# Editing a nanobody against a Streptomyces DUF6299 domain-containing protein

The target is a DUF6299 domain-containing protein from Streptomyces: MTETVTVDAPARLAADGNVTVSGTYRCADSKGPTFVSSSIGQKDSTNRYAIGGTVAECDGKVHRWENKSKPAPATLKRGKADVEATIVELRPMEGLGGLPLPHFHAALKKNVTLSKA

The starting nanobody, numbered sequentially along its chain, is: DVQLVESGGGLVQAGGSLRVSCAASGRNLNFNLEGWFRQAPGKEREFVAAILVPLGLPYYADSVKGRFTISRDSAKNTVYLQMNSLKPEDTAVYYCAASQRTTPDVGSVLDYFDYWGQGTQVTVSS

Here is the predicted structure of the unmutated complex.
């Protein structure tokens, strides 16, 4: 079974600065808390902005995700952007003082248009 | 060629505060995990705090919860550790560490981190 994550085009930039990114995912065999995480960047900047997270159900079925966040300071503009989305599982290791280590089930980087919401 | 450089260490009295910084430079600064470890003389390096970068989630060792705050400035590629209510047992060299690994197939937490700074000394006097 192939684990996947997709990113919808376009992504949305609201007047209040909130950015919304979304897509689909499918994962299986998760042993710990698992999330769809995302970030967005634009080619005029070296910075990437984390855009929320969605709790993932890794049951082998396709589900939708939607992440929304207001990056601060907001320097994002409508136009060309890229979104990275990952399915990340947090696996606690014995003796780690509670630090869970990430296990990535899938990842996708996709060029999108950041459009008016 | 990733480089991590800590700053902000020093001498502080017990009960005081100190902020240490870790600036990252180089190519491909796409870290999945960034954080702080510390090592006191004669002891093993131990976990202090970390951020799971894609989600912005902080994690703390039990010994520092409520006193230390980790934060990240993505615009500056810099991670901070705000240390409040410092105790003499917080005296150590503090190391910044980062990982780009995608799986936890390692024998110890220290092996998960491939990039380390040189360390900054924090000394808490009574």

Nothing here is measured: every structure and every effect on binding is a model's prediction.

## Design 1: proline 54 to alanine

With proline 54 changed to alanine, affinity will probably increase. The starting nanobody has no reliable modelled placement, whereas this one settles with Ala54, in CDR2, lightly touching target Ser37, Ser38, Ala50 and Gly52. Removing the proline ring frees a backbone NH and loosens the loop, which may help it fit. The edit is kept.

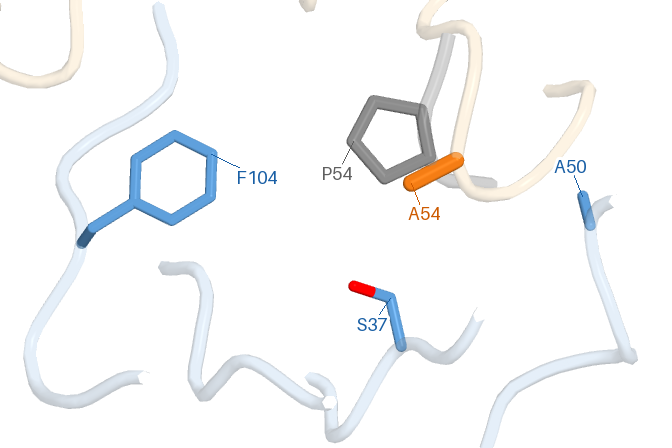
Proline 54 to alanine near target Ser37, Ala50 and Phe104, with the old side chain gray, the new one orange and target residues blue. Each close-up shows one of several predicted models, with close polar atoms joined by dashes; a bond that most other predictions lack is treated as absent in the text.

## Design 2: threonine 103 to proline

If threonine 103 becomes proline, predicted binding weakens sharply. This CDR3 threonine only grazes target Pro102 and His103, yet the variant has no dependable docking position. Proline may impose a backbone shape the loop cannot accommodate. Thr103 stays.

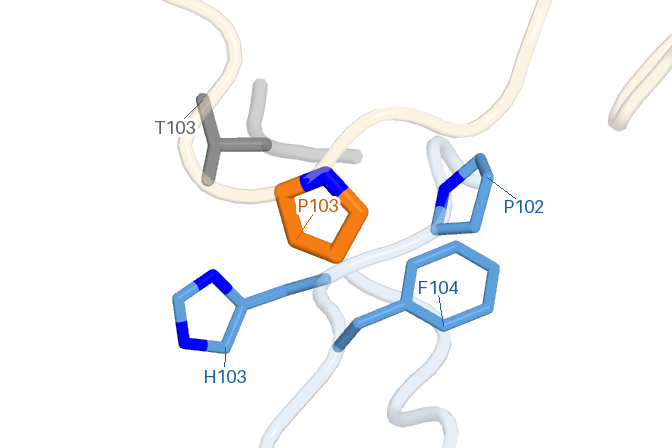
Threonine 103 to proline, laid onto the earlier design's pose, beside target Pro102, His103 and Phe104.

## Design 3: asparagine 30 to arginine

Owing to the change of asparagine 30 to arginine, the modelled complex strengthens. In CDR1, the asparagine merely brushes target Arg48. The longer, positive arginine forms a salt bridge with target Glu84, which apparently outweighs repulsion from nearby Arg48. Arg30 is carried forward.

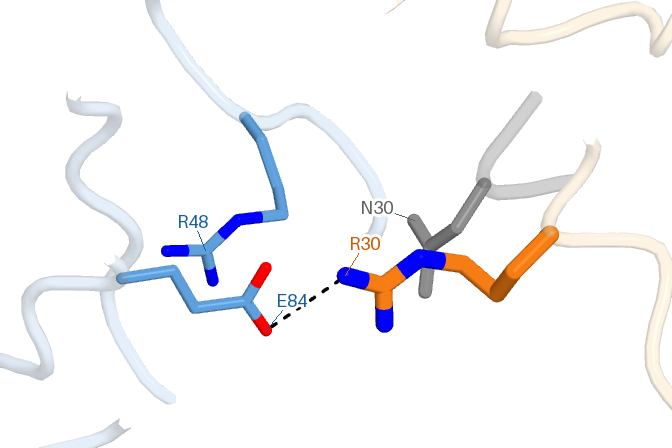
Asparagine 30 to arginine, with target Arg48 and Glu84.

## Design 4: proline 104 to leucine

Relative to the best design so far, proline 104 to leucine weakens the predicted association. Both residues rest against target Arg91, Leu101 and His103, so the contacts do not explain the loss. Proline's rigidity may help shape CDR3 here, and it is retained.

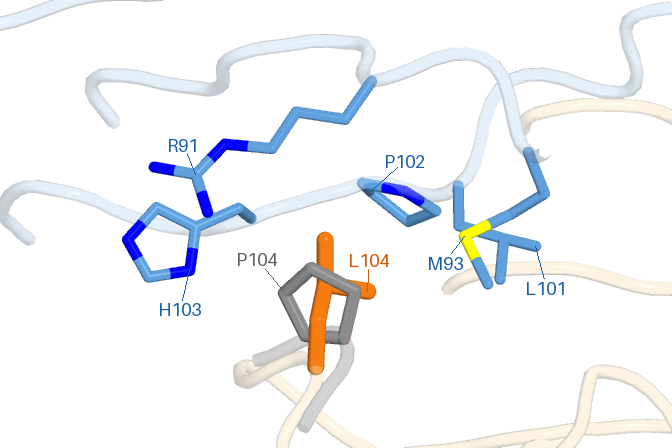
Proline 104 to leucine, with target Arg91, Leu101 and His103.

## Design 5: valine 109 to threonine

Calculations indicate that valine 109 to threonine is about neutral toward complex formation. The CDR3 valine lies against target Leu96 and Leu101, while the similarly sized but polar threonine keeps only Leu96. Binder Leu55 also loses contact with target Ser37. These losses seem tolerable, but with no gain, Val109 stays.

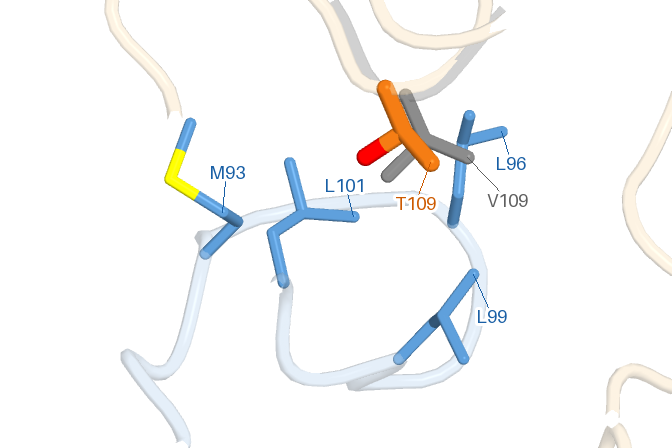
Valine 109 to threonine, with target Leu96 and Leu101.

## Design 6: tyrosine 112 to phenylalanine

By the model's reckoning, tyrosine 112 to phenylalanine gives a stronger binder than the best design so far. The CDR3 ring still covers target Leu101 and Pro102, but gives up its hydrogen bond to the Pro102 backbone. Meanwhile binder Thr103 gains a hydrogen bond to target His103, and binder Val109 reaches target Met93. Dropping the hydroxyl may let the loop seat better. Phe112 is kept.

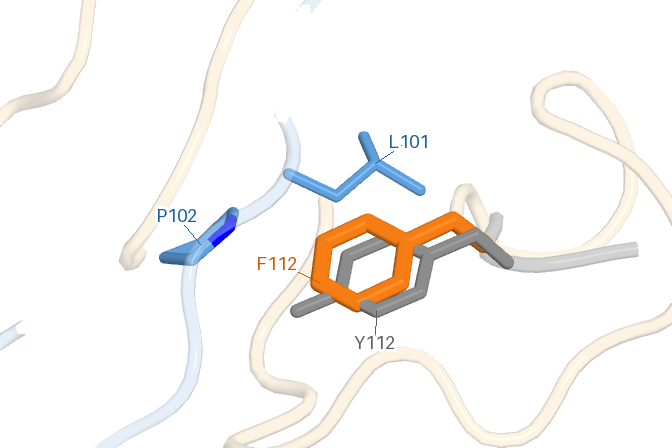
Tyrosine 112 to phenylalanine, with target Leu101 and Pro102.

## Design 7: leucine 33 to methionine, alanine 54 to isoleucine, threonine 103 to arginine

With leucine 33 to methionine, alanine 54 to isoleucine and threonine 103 to arginine together, affinity will probably stay put. In CDR1, Met33 presses on target Leu99, which leucine only skims. Ile54 makes a backbone hydrogen bond to target Ser37 and extends to Thr86 and Phe104. Arg103, however, loses threonine's hydrogen bond and close fit with target His103. Gains and losses may cancel, and the set is dropped.

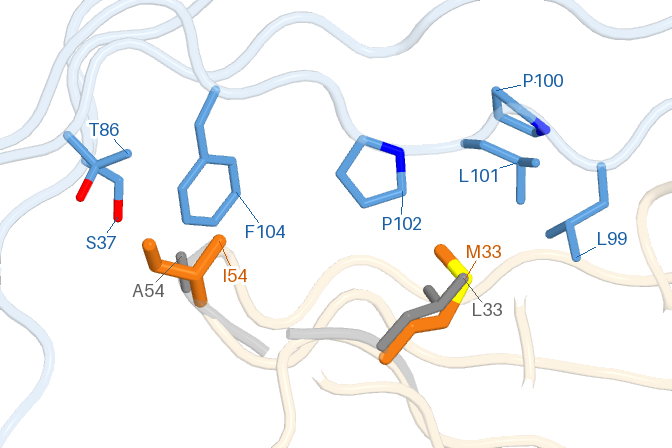
Alanine 54 to isoleucine and leucine 33 to methionine, with target Ser37, Thr86, Leu99 and Phe104.

## Design 8: threonine 103 to asparagine

If threonine 103 to asparagine is introduced, binding is expected to stay about the same. Asparagine still leans on target His103 but makes no hydrogen bond to it, suggesting that this bond is dispensable. Thr103 remains.

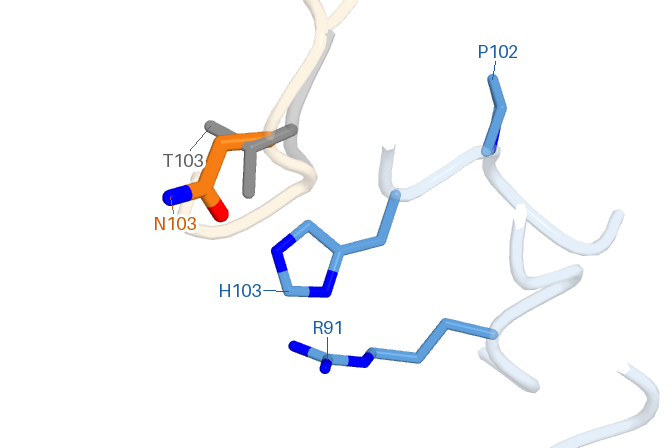
Threonine 103 to asparagine, with target Arg91, Pro102 and His103.

## Design 9: leucine 55 to phenylalanine

Owing to the swap of leucine 55 to phenylalanine, the predicted complex weakens. Both CDR2 side chains meet target Phe35, Ser37 and Val88, but binder Ala50 and Phe113 lose contact with target Leu99. The bulkier ring may nudge the nanobody out of position. Leu55 stays.

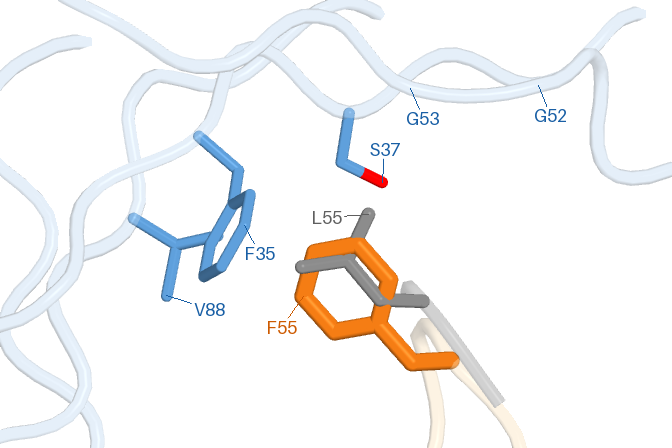
Leucine 55 to phenylalanine, with target Phe35, Ser37 and Val88.

## Design 10: proline 104 to leucine, alongside Phe112

Relative to the best design so far, proline 104 to leucine greatly weakens the computed association. Contacts with target Arg91, Leu101 and His103 again persist, while neighboring binder Thr103 loses its hydrogen bond to His103. Since that bond seems dispensable, altered loop geometry is a likelier cause. Pro104 stays.

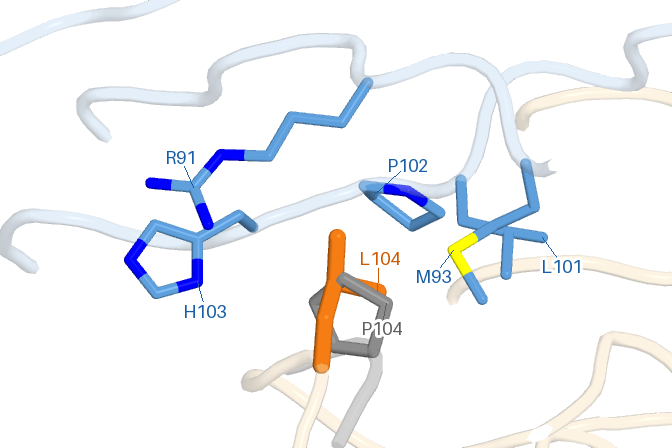
Proline 104 to leucine, with target Arg91, Met93, Leu101 and His103.

## Design 11: leucine 33 to methionine, leucine 52 to isoleucine, proline 58 to threonine

Calculations indicate that leucine 33 to methionine, leucine 52 to isoleucine and proline 58 to threonine jointly favor complex formation. Met33 turns glancing contacts into packing against target Leu99 and Leu101. In CDR2, Ile52 keeps target Leu90 and Pro102 and adds Pro100, while neither residue at position 58 steadily touches the target. Binder Leu55 trades target Ser37 for Leu90, and binder Phe113 leaves target Leu99. A closer hydrophobic fit is plausible, though no single edit can be credited. All three are carried forward.

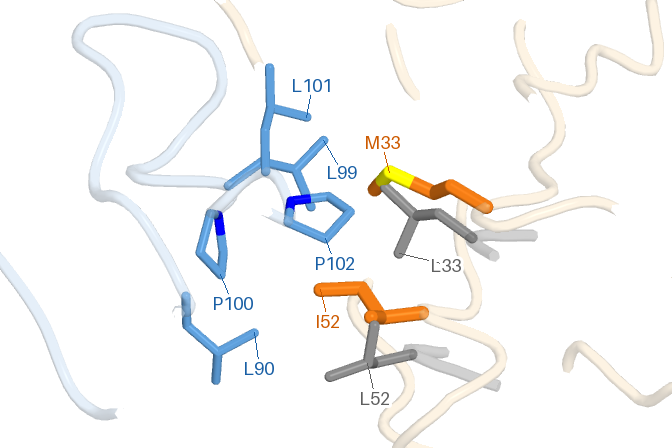
Leucine 52 to isoleucine and leucine 33 to methionine, with target Leu90, Leu99, Pro100, Leu101 and Pro102.

## Design 12: asparagine 28 to aspartate, glutamate 34 to methionine, leucine 55 to phenylalanine

By the model's reckoning, combining asparagine 28 to aspartate, glutamate 34 to methionine and leucine 55 to phenylalanine makes a far weaker binder. Neither CDR1 position has lasting target contact, before or after. Phe55 keeps target Phe35 but exchanges Val88 and Leu90 for Ser37. Binder Ile52 loses target Pro100, and binder Ala54 loses target Phe104. Design 9 makes phenylalanine a suspect, though the other edits may contribute. None is kept.

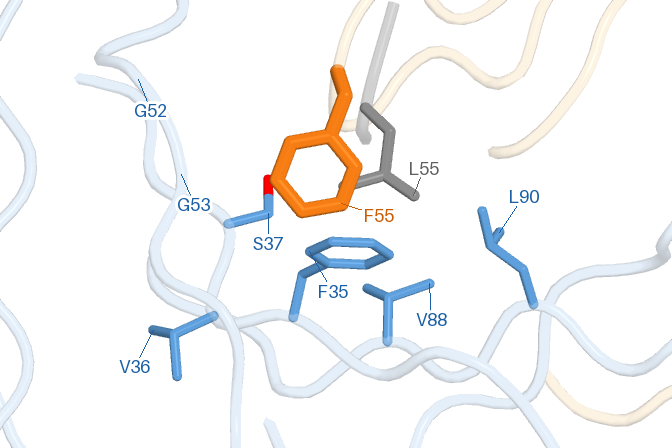
Leucine 55 to phenylalanine, with target Phe35, Ser37, Val88 and Leu90.

## Design 13: valine 106 to isoleucine

With valine 106 changed to isoleucine, affinity will probably hold steady. This CDR3 valine brushes target Met93 and Leu101, and isoleucine brushes only Met93. Binder Thr103 gains packing on target His103, but the added carbon itself seems to find nothing to fill. Val106 stays.

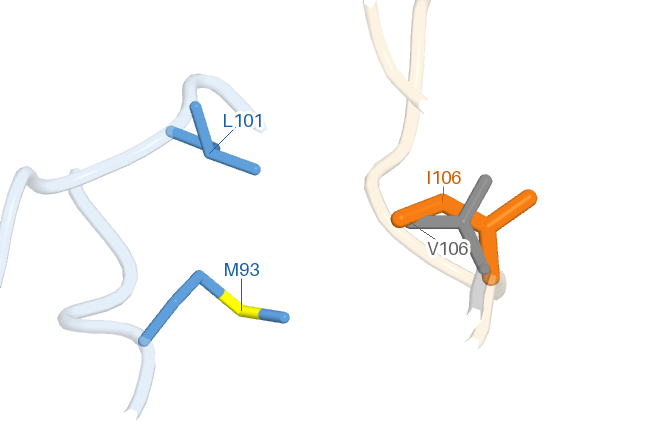
Valine 106 to isoleucine, with target Met93 and Leu101.

## Design 14: alanine 54 to isoleucine

If alanine 54 to isoleucine is introduced alone, predicted binding stays about the same. Both residues make a backbone hydrogen bond to target Ser37 and touch Phe104. Isoleucine adds packing against target Ser37, Thr86 and Val88, and binder Thr103 leans on target His103. With no gain from the added contact, the backbone may matter more here than side-chain size. Ala54 remains.

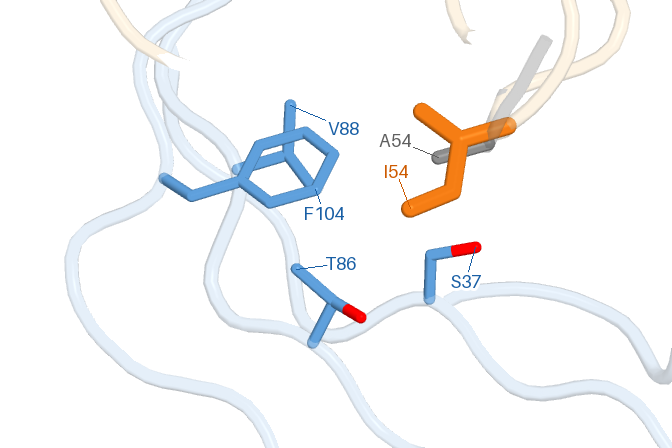
Alanine 54 to isoleucine, with target Ser37, Thr86, Val88 and Phe104.

## Design 15: leucine 55 to phenylalanine, alongside Met33, Ile52 and Thr58

Owing to leucine 55 to phenylalanine alone, the modelled complex weakens greatly. The ring keeps target Phe35 and Val88 but trades Leu90 for Ser37. Binder Ile52 loses target Pro100 and Pro102, and binder Ala54 loses target Phe104. The ring again appears to displace other contacts, and it could alone account for Design 12. Leu55 stays.

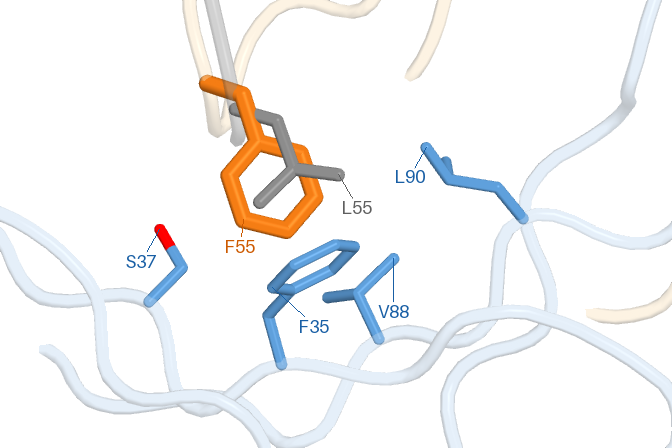
Leucine 55 to phenylalanine, with target Phe35, Ser37, Val88 and Leu90.

## Design 16: aspartate 105 to serine

Relative to the best design so far, aspartate 105 to serine leaves the predicted association essentially unaltered. The CDR3 aspartate grazes target Arg91 without a salt bridge, so its charge probably contributes little. Serine grazes target Met93 instead, while binder Pro104 gains packing on Met93 and binder Thr103 on target His103. Asp105 is retained.

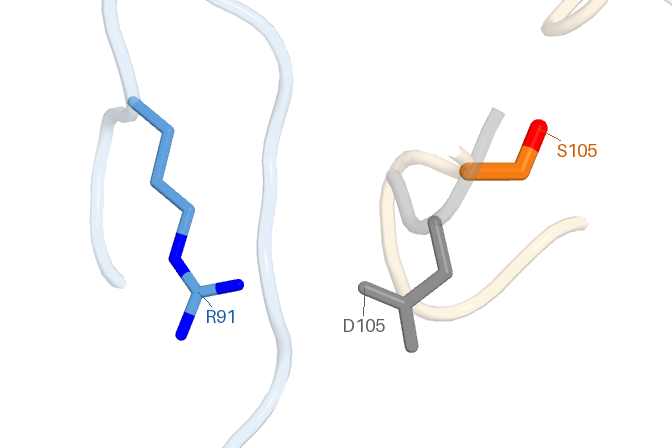
Aspartate 105 to serine, with target Arg91.

## Design 17: phenylalanine 112 to tryptophan

Calculations indicate that phenylalanine 112 to tryptophan strongly disfavors complex formation. Tryptophan still covers target Leu101 and Pro102, and binder Thr103 swaps its hydrogen bond to target His103 for packing. These small changes do not explain so large a loss, but since phenylalanine also outperforms tyrosine, space may be limited. Phe112 stays.

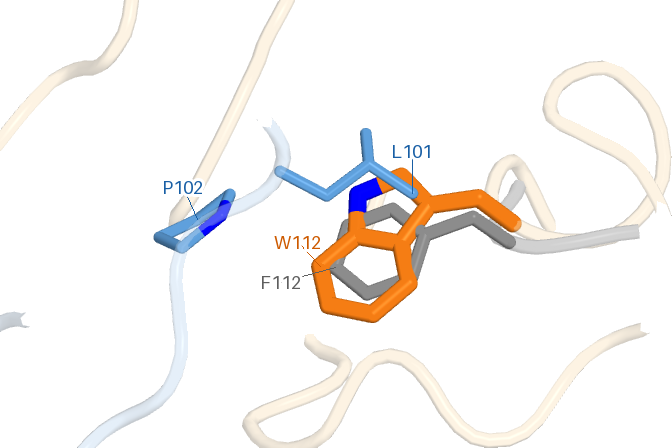
Phenylalanine 112 to tryptophan, with target Leu101 and Pro102.

## What the predictions favor

Design 11 is the best overall, with a confidently modelled interface and far better predicted binding than the start. It carries Arg30, Met33, Ile52, Ala54, Thr58 and Phe112: DVQLVESGGGLVQAGGSLRVSCAASGRNLRFNMEGWFRQAPGKEREFVAAIIVALGLTYYADSVKGRFTISRDSAKNTVYLQMNSLKPEDTAVYYCAASQRTTPDVGSVLDFFDYWGQGTQVTVSS

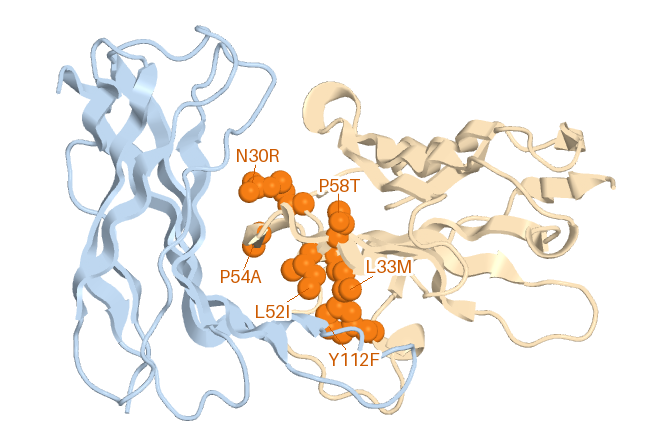
The final complex, with the target pale blue, the binder pale orange and side chains that differ from the start as orange spheres.

The predictions favor close hydrophobic coverage of the target's stretch from Met93 to Phe104. Binder Met33, Ile52, Val109 and Phe112 supply it, together with Phe47 and Tyr59, although threonine is tolerated at 109. Binder Leu55 suits the strand surface formed by target Phe35, Val88 and Leu90, and binder Pro104 is preferred against target Arg91, Leu101 and His103.

Polar contacts complete the modelled interface. Arginine at binder position 30 pairs with target Glu84. Alanine or isoleucine at 54 offers a backbone hydrogen bond to target Ser37, and binder Thr102 pairs backbone to backbone with target Phe104. Binder positions 103, 105 and 106 accept modest changes.

The predictions argue against proline at binder positions 54 and 103, leucine in place of Pro104, phenylalanine at 55, and anything larger than phenylalanine among the rings tried at 112. On this target, they favor a good fit over added bulk.